Designing a minibinder for an SH3b domain-containing protein

The target is an SH3b domain-containing protein from a Betaproteobacteria bacterium, and the sequence used may be just one domain of it.

Target sequence: MAQRALQTLAASPALWAALFATLGAALCPALGTNTADAAEFRSTSEAAVLYDAPSIKSKALYALGRDYPLEVIVNVEGWLKVRDAAGTVAWIEKRSVGDKRMLTVRGATADVLAQPEASAAVVFKAEQNVLLELVDPSYPTTTPGWAKVRHRDGQTGYVKIAQVWGL

The starting design is a 65-residue minibinder: MKFINAIKFKKGVDVDLTKKGDTLIFKITKDDKSFTLEVNFDEAQRNSYKDVEKEIEEKLKELEK

The site centers on a target strand running from L61 to L64, with A47, V49, R66 and Y68 nearby. In the starting design, binder I7 and F9 form backbone hydrogen bonds with this strand, while binder L17, L24, F26 and F41 add nonpolar packing. All structures and binding outcomes here are predictions from modeled complexes, not measurements.

Each trial mutates the reference, meaning the best design so far, and is compared with it. Mutations are always in the binder.

Q: Is the K11E variant predicted to weaken or strengthen the binder's association with the target?

A: It is predicted to strengthen it. In a binder loop, K11 only grazes target K59, whereas E11 forms a salt bridge with it. Replacing a like charge with an opposite one probably explains the gain, which comes even though binder A6 stops packing against target Y62. K11E is carried forward in the new reference.

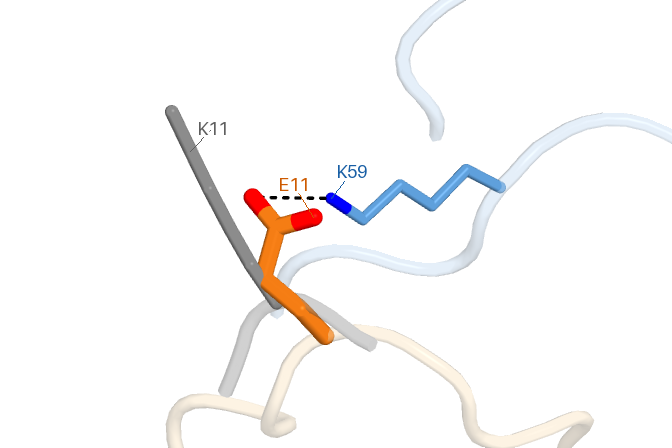
K11E is shown beside target K59, with the old side chain in gray, the new one in orange and target residues in blue. Dashes in these pictures mark polar contacts in a single prediction; the text follows the consensus of the predictions, so the two can differ.

Q: How does predicted binding shift, if at all, with D22E?

A: It hardly shifts. Binder loop residue D22 forms a salt bridge with target R66, while the longer E22 keeps the charge but finds no steady partner. That bridge therefore seems dispensable. The reference is unchanged.

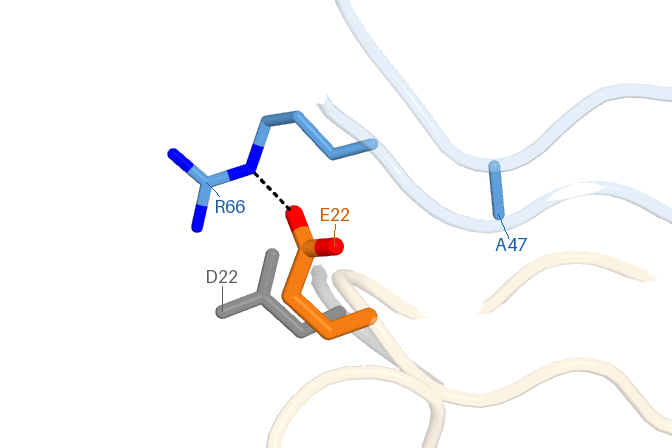
D22E is shown with target A47 and R66.

Q: Briefly: I4A and predicted binding?

A: No real effect. I4, in the binder's N-terminal loop, packs against target N129, and the smaller alanine only brushes it. The isoleucine's bulk apparently contributes little, and the reference stays.

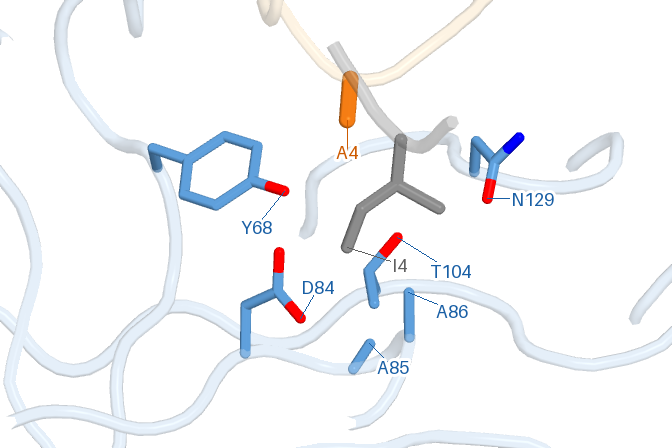
I4A is shown with target Y68, D84, A85, A86, T104 and N129.

Q: Does F9Y weaken or strengthen the modeled association?

A: It weakens it greatly. F9, in the binder's first strand, lies against target A60, L61, Y62 and A63 and forms a backbone hydrogen bond with L61. With tyrosine, the binder has no reliable placement on the target. The only addition is a hydroxyl, so this spot may lack the room or the hydrogen-bond partner that a polar group needs. F9 is kept.

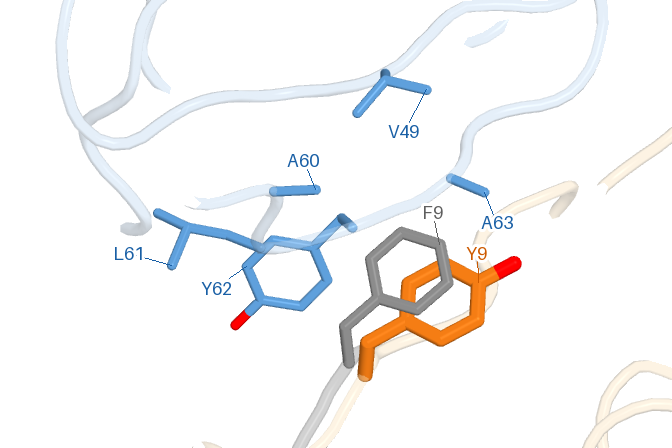
F9Y is shown with target V49, A60, L61, Y62 and A63.

Q: Which way, if any, is binding expected to shift with Y49D?

A: It is expected to shift downward. Y49, in the binder's second helix, lightly touches target G65, and aspartate makes no lasting contact. Binder V15 and L17 lose their packing against target A60 and A48, although binder F3 gains packing on target N129 and binder N5 a backbone hydrogen bond with target G65. The aromatic ring may help seat the binder in a way a small charged group cannot. Y49 stays.

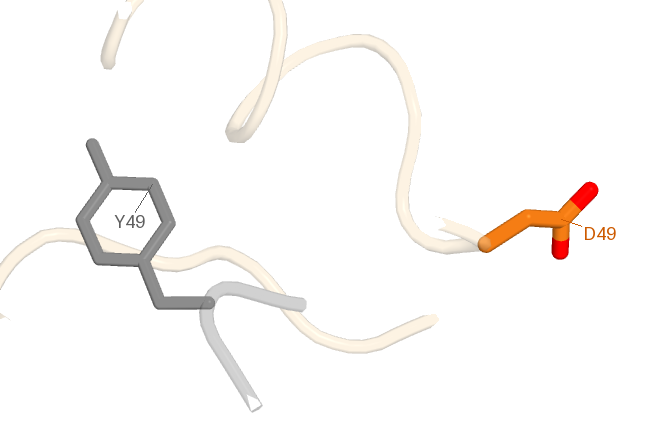
Y49D is shown with the old binder laid onto the new pose and no target residue close enough to draw.

Q: In short, what is I4F predicted to do to binding?

A: Next to nothing. Phenylalanine gives up the packing of I4 against target N129, and binder L17 loses touch with target A48. With both a smaller and a larger side chain tolerated, position 4 seems to carry little of the interface. The reference stands.

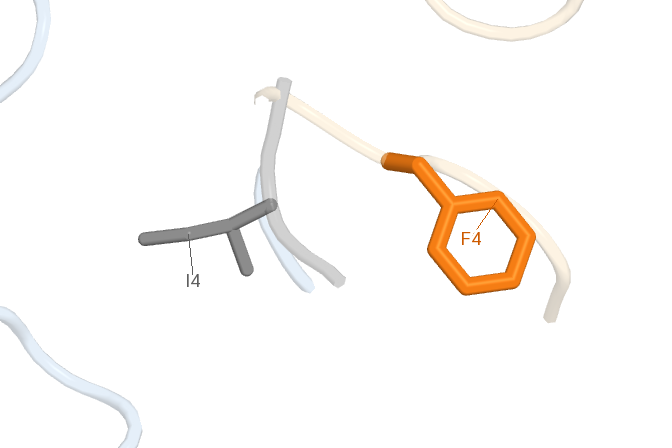
I4F is shown with the old binder laid onto the new pose and no target residue near enough to draw.

Q: Is E11W+D22N+Q45G expected to weaken or strengthen the association?

A: It is expected to weaken it severely. In the reference, binder E11 and D22 form salt bridges with target K59 and R66, and Q45, in the binder's first helix, hydrogen-bonds to the backbone of R66. The variant yields no dependable pose. It removes both charges and puts a flexible glycine in a helix, but no single mutation can be blamed. None is kept.

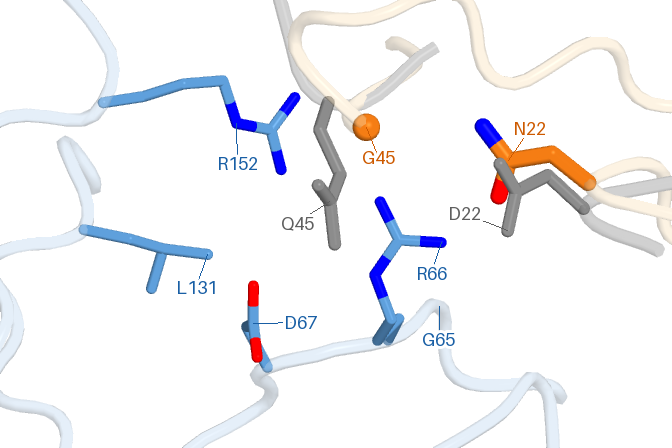
Q45G and D22N are shown with target G65, R66, D67, L131 and R152, with the variant laid onto the earlier design's pose.

Q: Can you tell me how modeled binding shifts, if at all, with E57D?

A: It shifts upward in the model. Position 57, in the binder's second helix, has no steady target contact as either glutamate or aspartate. Elsewhere, binder F3 gains packing on target N129, and binder K19 gains hydrogen bonds to target S96 and the backbone of A47. Binder V15 and L17 lose packing on target A60 and A48. The effect appears indirect, and the contacts do not reveal how the shorter side chain causes it. The reference becomes K11E+E57D.

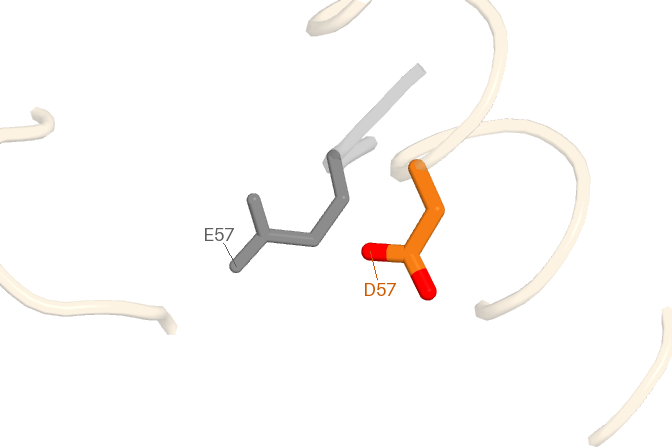
E57D is shown with no target residue close enough to draw.

Q: Briefly: F9R+D22K+F41L and modeled binding?

A: A large predicted impairment. In the reference, binder F9 covers target A60 through A63, D22 pairs with target R66, and F41, in the first helix, packs against target A47, A63, L64 and G65. The variant cannot be placed with confidence. Arginine brings a charge to the spot where tyrosine also fares badly, and lysine could repel R66, but the mutations' separate shares are unknown. All three are dropped.

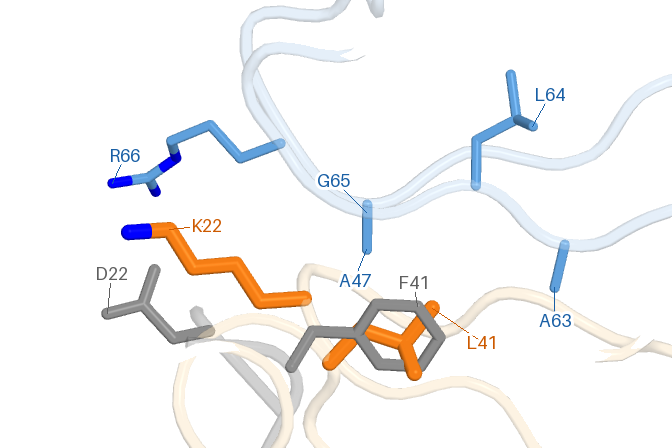
F41L and D22K are shown with target A47, A63, L64, G65 and R66.

Q: In the model, does K10E weaken or strengthen the association?

A: It weakens it. Neither lysine nor glutamate at this binder loop position holds a target contact. Still, binder F3 loses its backbone hydrogen bond with target Q128, and binder N5 and R46 lose packing against target L131 and R152. Why the charge reversal has these effects is unclear. K10 remains.

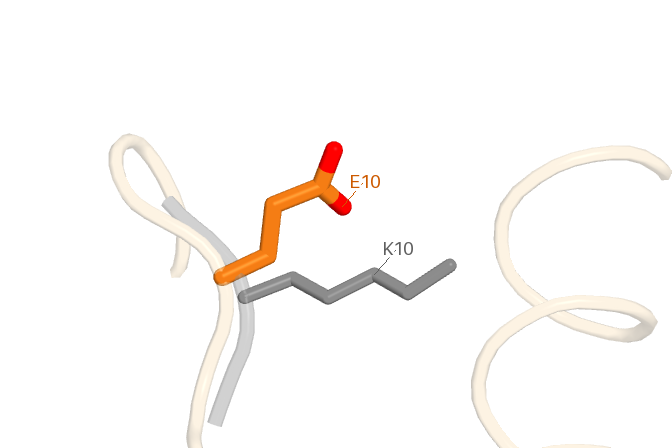
K10E is shown with no target residue within drawing range.

Q: How does computed binding shift, if at all, with K2A+K8I+F26L?

A: It shifts downward. Binder loop residue K2 skims target E127, Q128 and N129, whereas A2 skims Y62, D84, A86 and T88. In the binder's first strand, I8 packs against target Y62 as K8 does, but in the third strand L26 loses the contact F26 makes with target A63.

The pose also moves. Binder F3 gives up its hydrogen bonds and packing at target Q128 and N129 to lie against L50 and Y62, and the backbone of binder M1 bonds to target T88. This looks like a poor exchange, though it cannot be pinned on one mutation. The reference is retained.

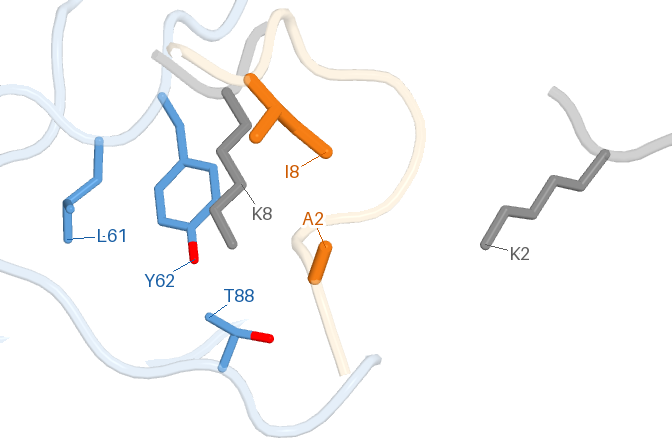
K2A and K8I are shown with target L61, Y62 and T88, with the old binder laid onto the new pose.

Q: In a word or two: L24F and predicted binding?

A: Impairs it. In the binder's third strand, leucine and phenylalanine both pack against target A47. With the larger ring, however, binder F3 loses its backbone bond to target Q128, and binder N5 and R46 lose packing on target L131 and R152. The extra bulk may nudge the binder out of its best fit. L24 stays.

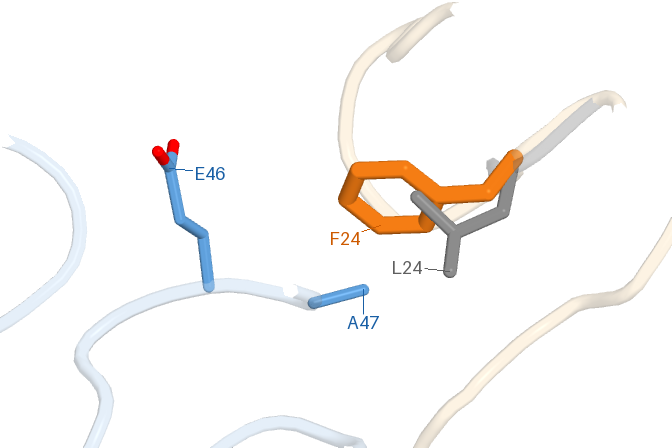
L24F is shown with target E46 and A47.

Q: Is F3E predicted to weaken or strengthen the association?

A: It is predicted to weaken it. F3, in the binder's N-terminal loop, packs against target N129 and V130, and its backbone hydrogen-bonds to Q128 and N129. Glutamate lies against target Y62 instead. Binder I4 gains packing on N129, but binder K19 and F41 lose contacts with target A47, and binder Q45 loses its bond to the backbone of target R66. The ring probably holds the loop where its backbone can pair with the target. F3 is kept.

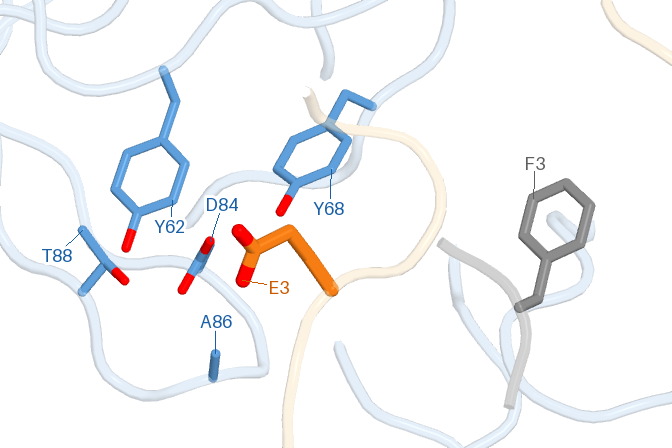
F3E is shown with target Y62, Y68, D84, A86 and T88, with the old binder laid onto the new pose.

Q: What shift in binding, if any, is expected with Q45M?

A: A downward shift is expected. Binder Q45 hydrogen-bonds to target R152 and the backbone of R66, while methionine only packs against G65 and R66. Binder F3 also loses its hold on target Q128 and N129, although binder I4 and V15 gain packing on target N129 and A60. This polar spot seems to suit an amide better than a nonpolar chain of similar size. The reference does not change.

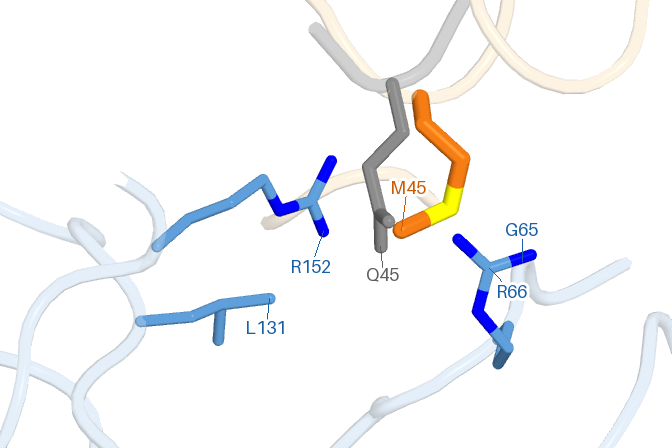
Q45M is shown with target G65, R66, L131 and R152.

Q: Briefly: D22E+F41M+R46E and computed binding?

A: A large predicted improvement. Binder R46, in the first helix, packs against target R152, bringing two positive charges together, whereas glutamate there only grazes R152. Binder M41 keeps the packing of F41 on target A47 and A63 but not on L64 and G65. Binder E22 trades the salt bridge with target R66 for a faint contact.

Relief of charge repulsion is a plausible reason for the gain, and D22E alone makes little difference in an earlier reference. Neither R46E nor F41M is tested alone, however, so the credit belongs to the set. All three join the reference.

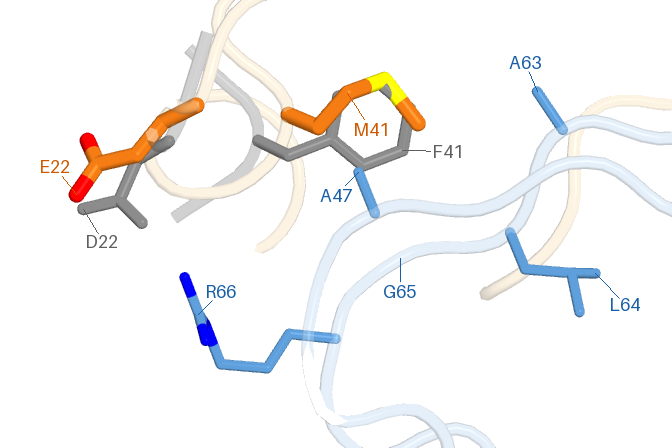
F41M and D22E are shown with target A47, A63, L64, G65 and R66.

Q: Does L63F weaken or strengthen the predicted association?

A: It weakens it sharply. Binder position 63, in the second helix, makes no steady target contact with either side chain. Binder F3 loses its backbone bond with target Q128 and its packing on N129, while binder I4 gains packing on target Y68. The ring might disturb the binder's own packing, but the contacts do not account for so large a drop. The leucine stays.

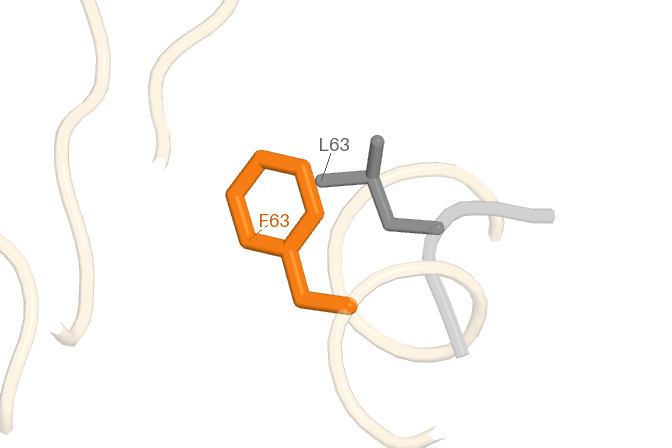
L63F is shown with no target residue near enough to draw.

Q: On the current reference, how does predicted binding shift, if at all, with L24F?

A: It shifts downward again. Leucine packs only against target A47, and this time phenylalanine also reaches A48, V49 and A63. Yet binder F3 loses its bond with target Q128 and its packing on N129, and binder N5 loses contact with target L131. Broader local packing apparently comes at the expense of the N-terminal loop's fit. The mutation is not kept.

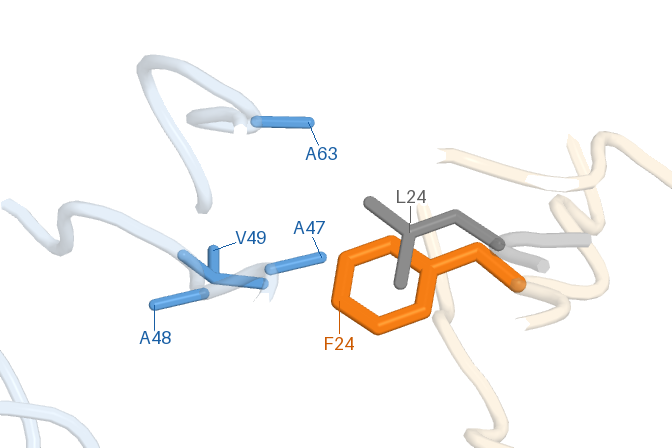
L24F is shown with target A47, A48, V49 and A63.

Q: Briefly, on this same reference: F3E and predicted binding?

A: Impairs it greatly. The backbone hydrogen bonds and packing of binder F3 along target Q128 to V130 shrink to glancing contacts with Q128 and N129. Binder N5 also stops packing against target Y68 and L131. As before, glutamate seems unable to anchor the loop as the ring does, and the reference stands.

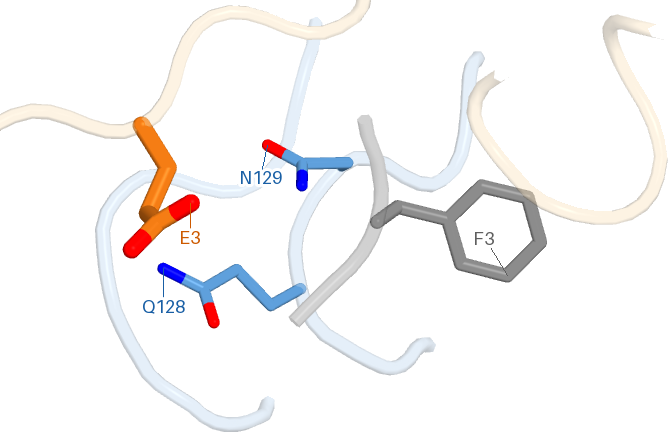
F3E is shown with target Q128 and N129, with the old binder laid onto the new pose.

The best design overall is K11E+D22E+F41M+R46E+E57D. It has a confidently modeled interface and is predicted to bind far better than the starting design.

Final sequence: MKFINAIKFKEGVDVDLTKKGETLIFKITKDDKSFTLEVNMDEAQENSYKDVEKEIDEKLKELEK

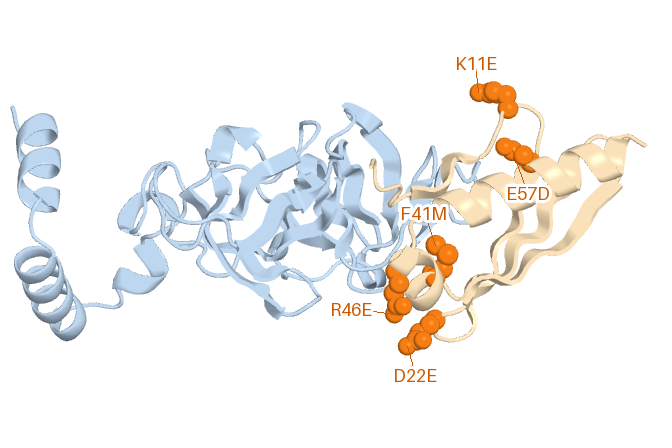
The whole final complex is shown with the target in pale blue, the binder in pale orange and the side chains that differ from the start as orange spheres.

Against this target, the predictions favor a binder strand whose backbone pairs with target L61 and A63, with phenylalanine at binder position 9. They also favor a second anchor in the N-terminal loop, where binder F3 holds target Q128 to V130 and binder N5 bonds to G65 and N129. Between and around these contacts, binder L17, L24, F26 and M41 cover target A47, V49 and A63 with nonpolar side chains, and binder Y49 rests on target G65.

At the edges, the predictions favor polar partners: glutamate at binder position 11 near target K59, and glutamine at 45 for the backbone of target R66. In the final model, binder K19 and D42 also form salt bridges with target E46 and R66. Glutamate at binder position 46, near target R152, is supported only as part of a combination, while aspartate at 57 seems to help indirectly. Position 4 is tolerant, and position 22 accepts either acidic residue.

The predictions argue against a hydroxyl on the ring at binder position 9, an acidic replacement for F3 or Y49, phenylalanine at 24, and a nonpolar replacement for Q45. They also disfavor K10E and L63F, so even binder residues with no steady target contact need care.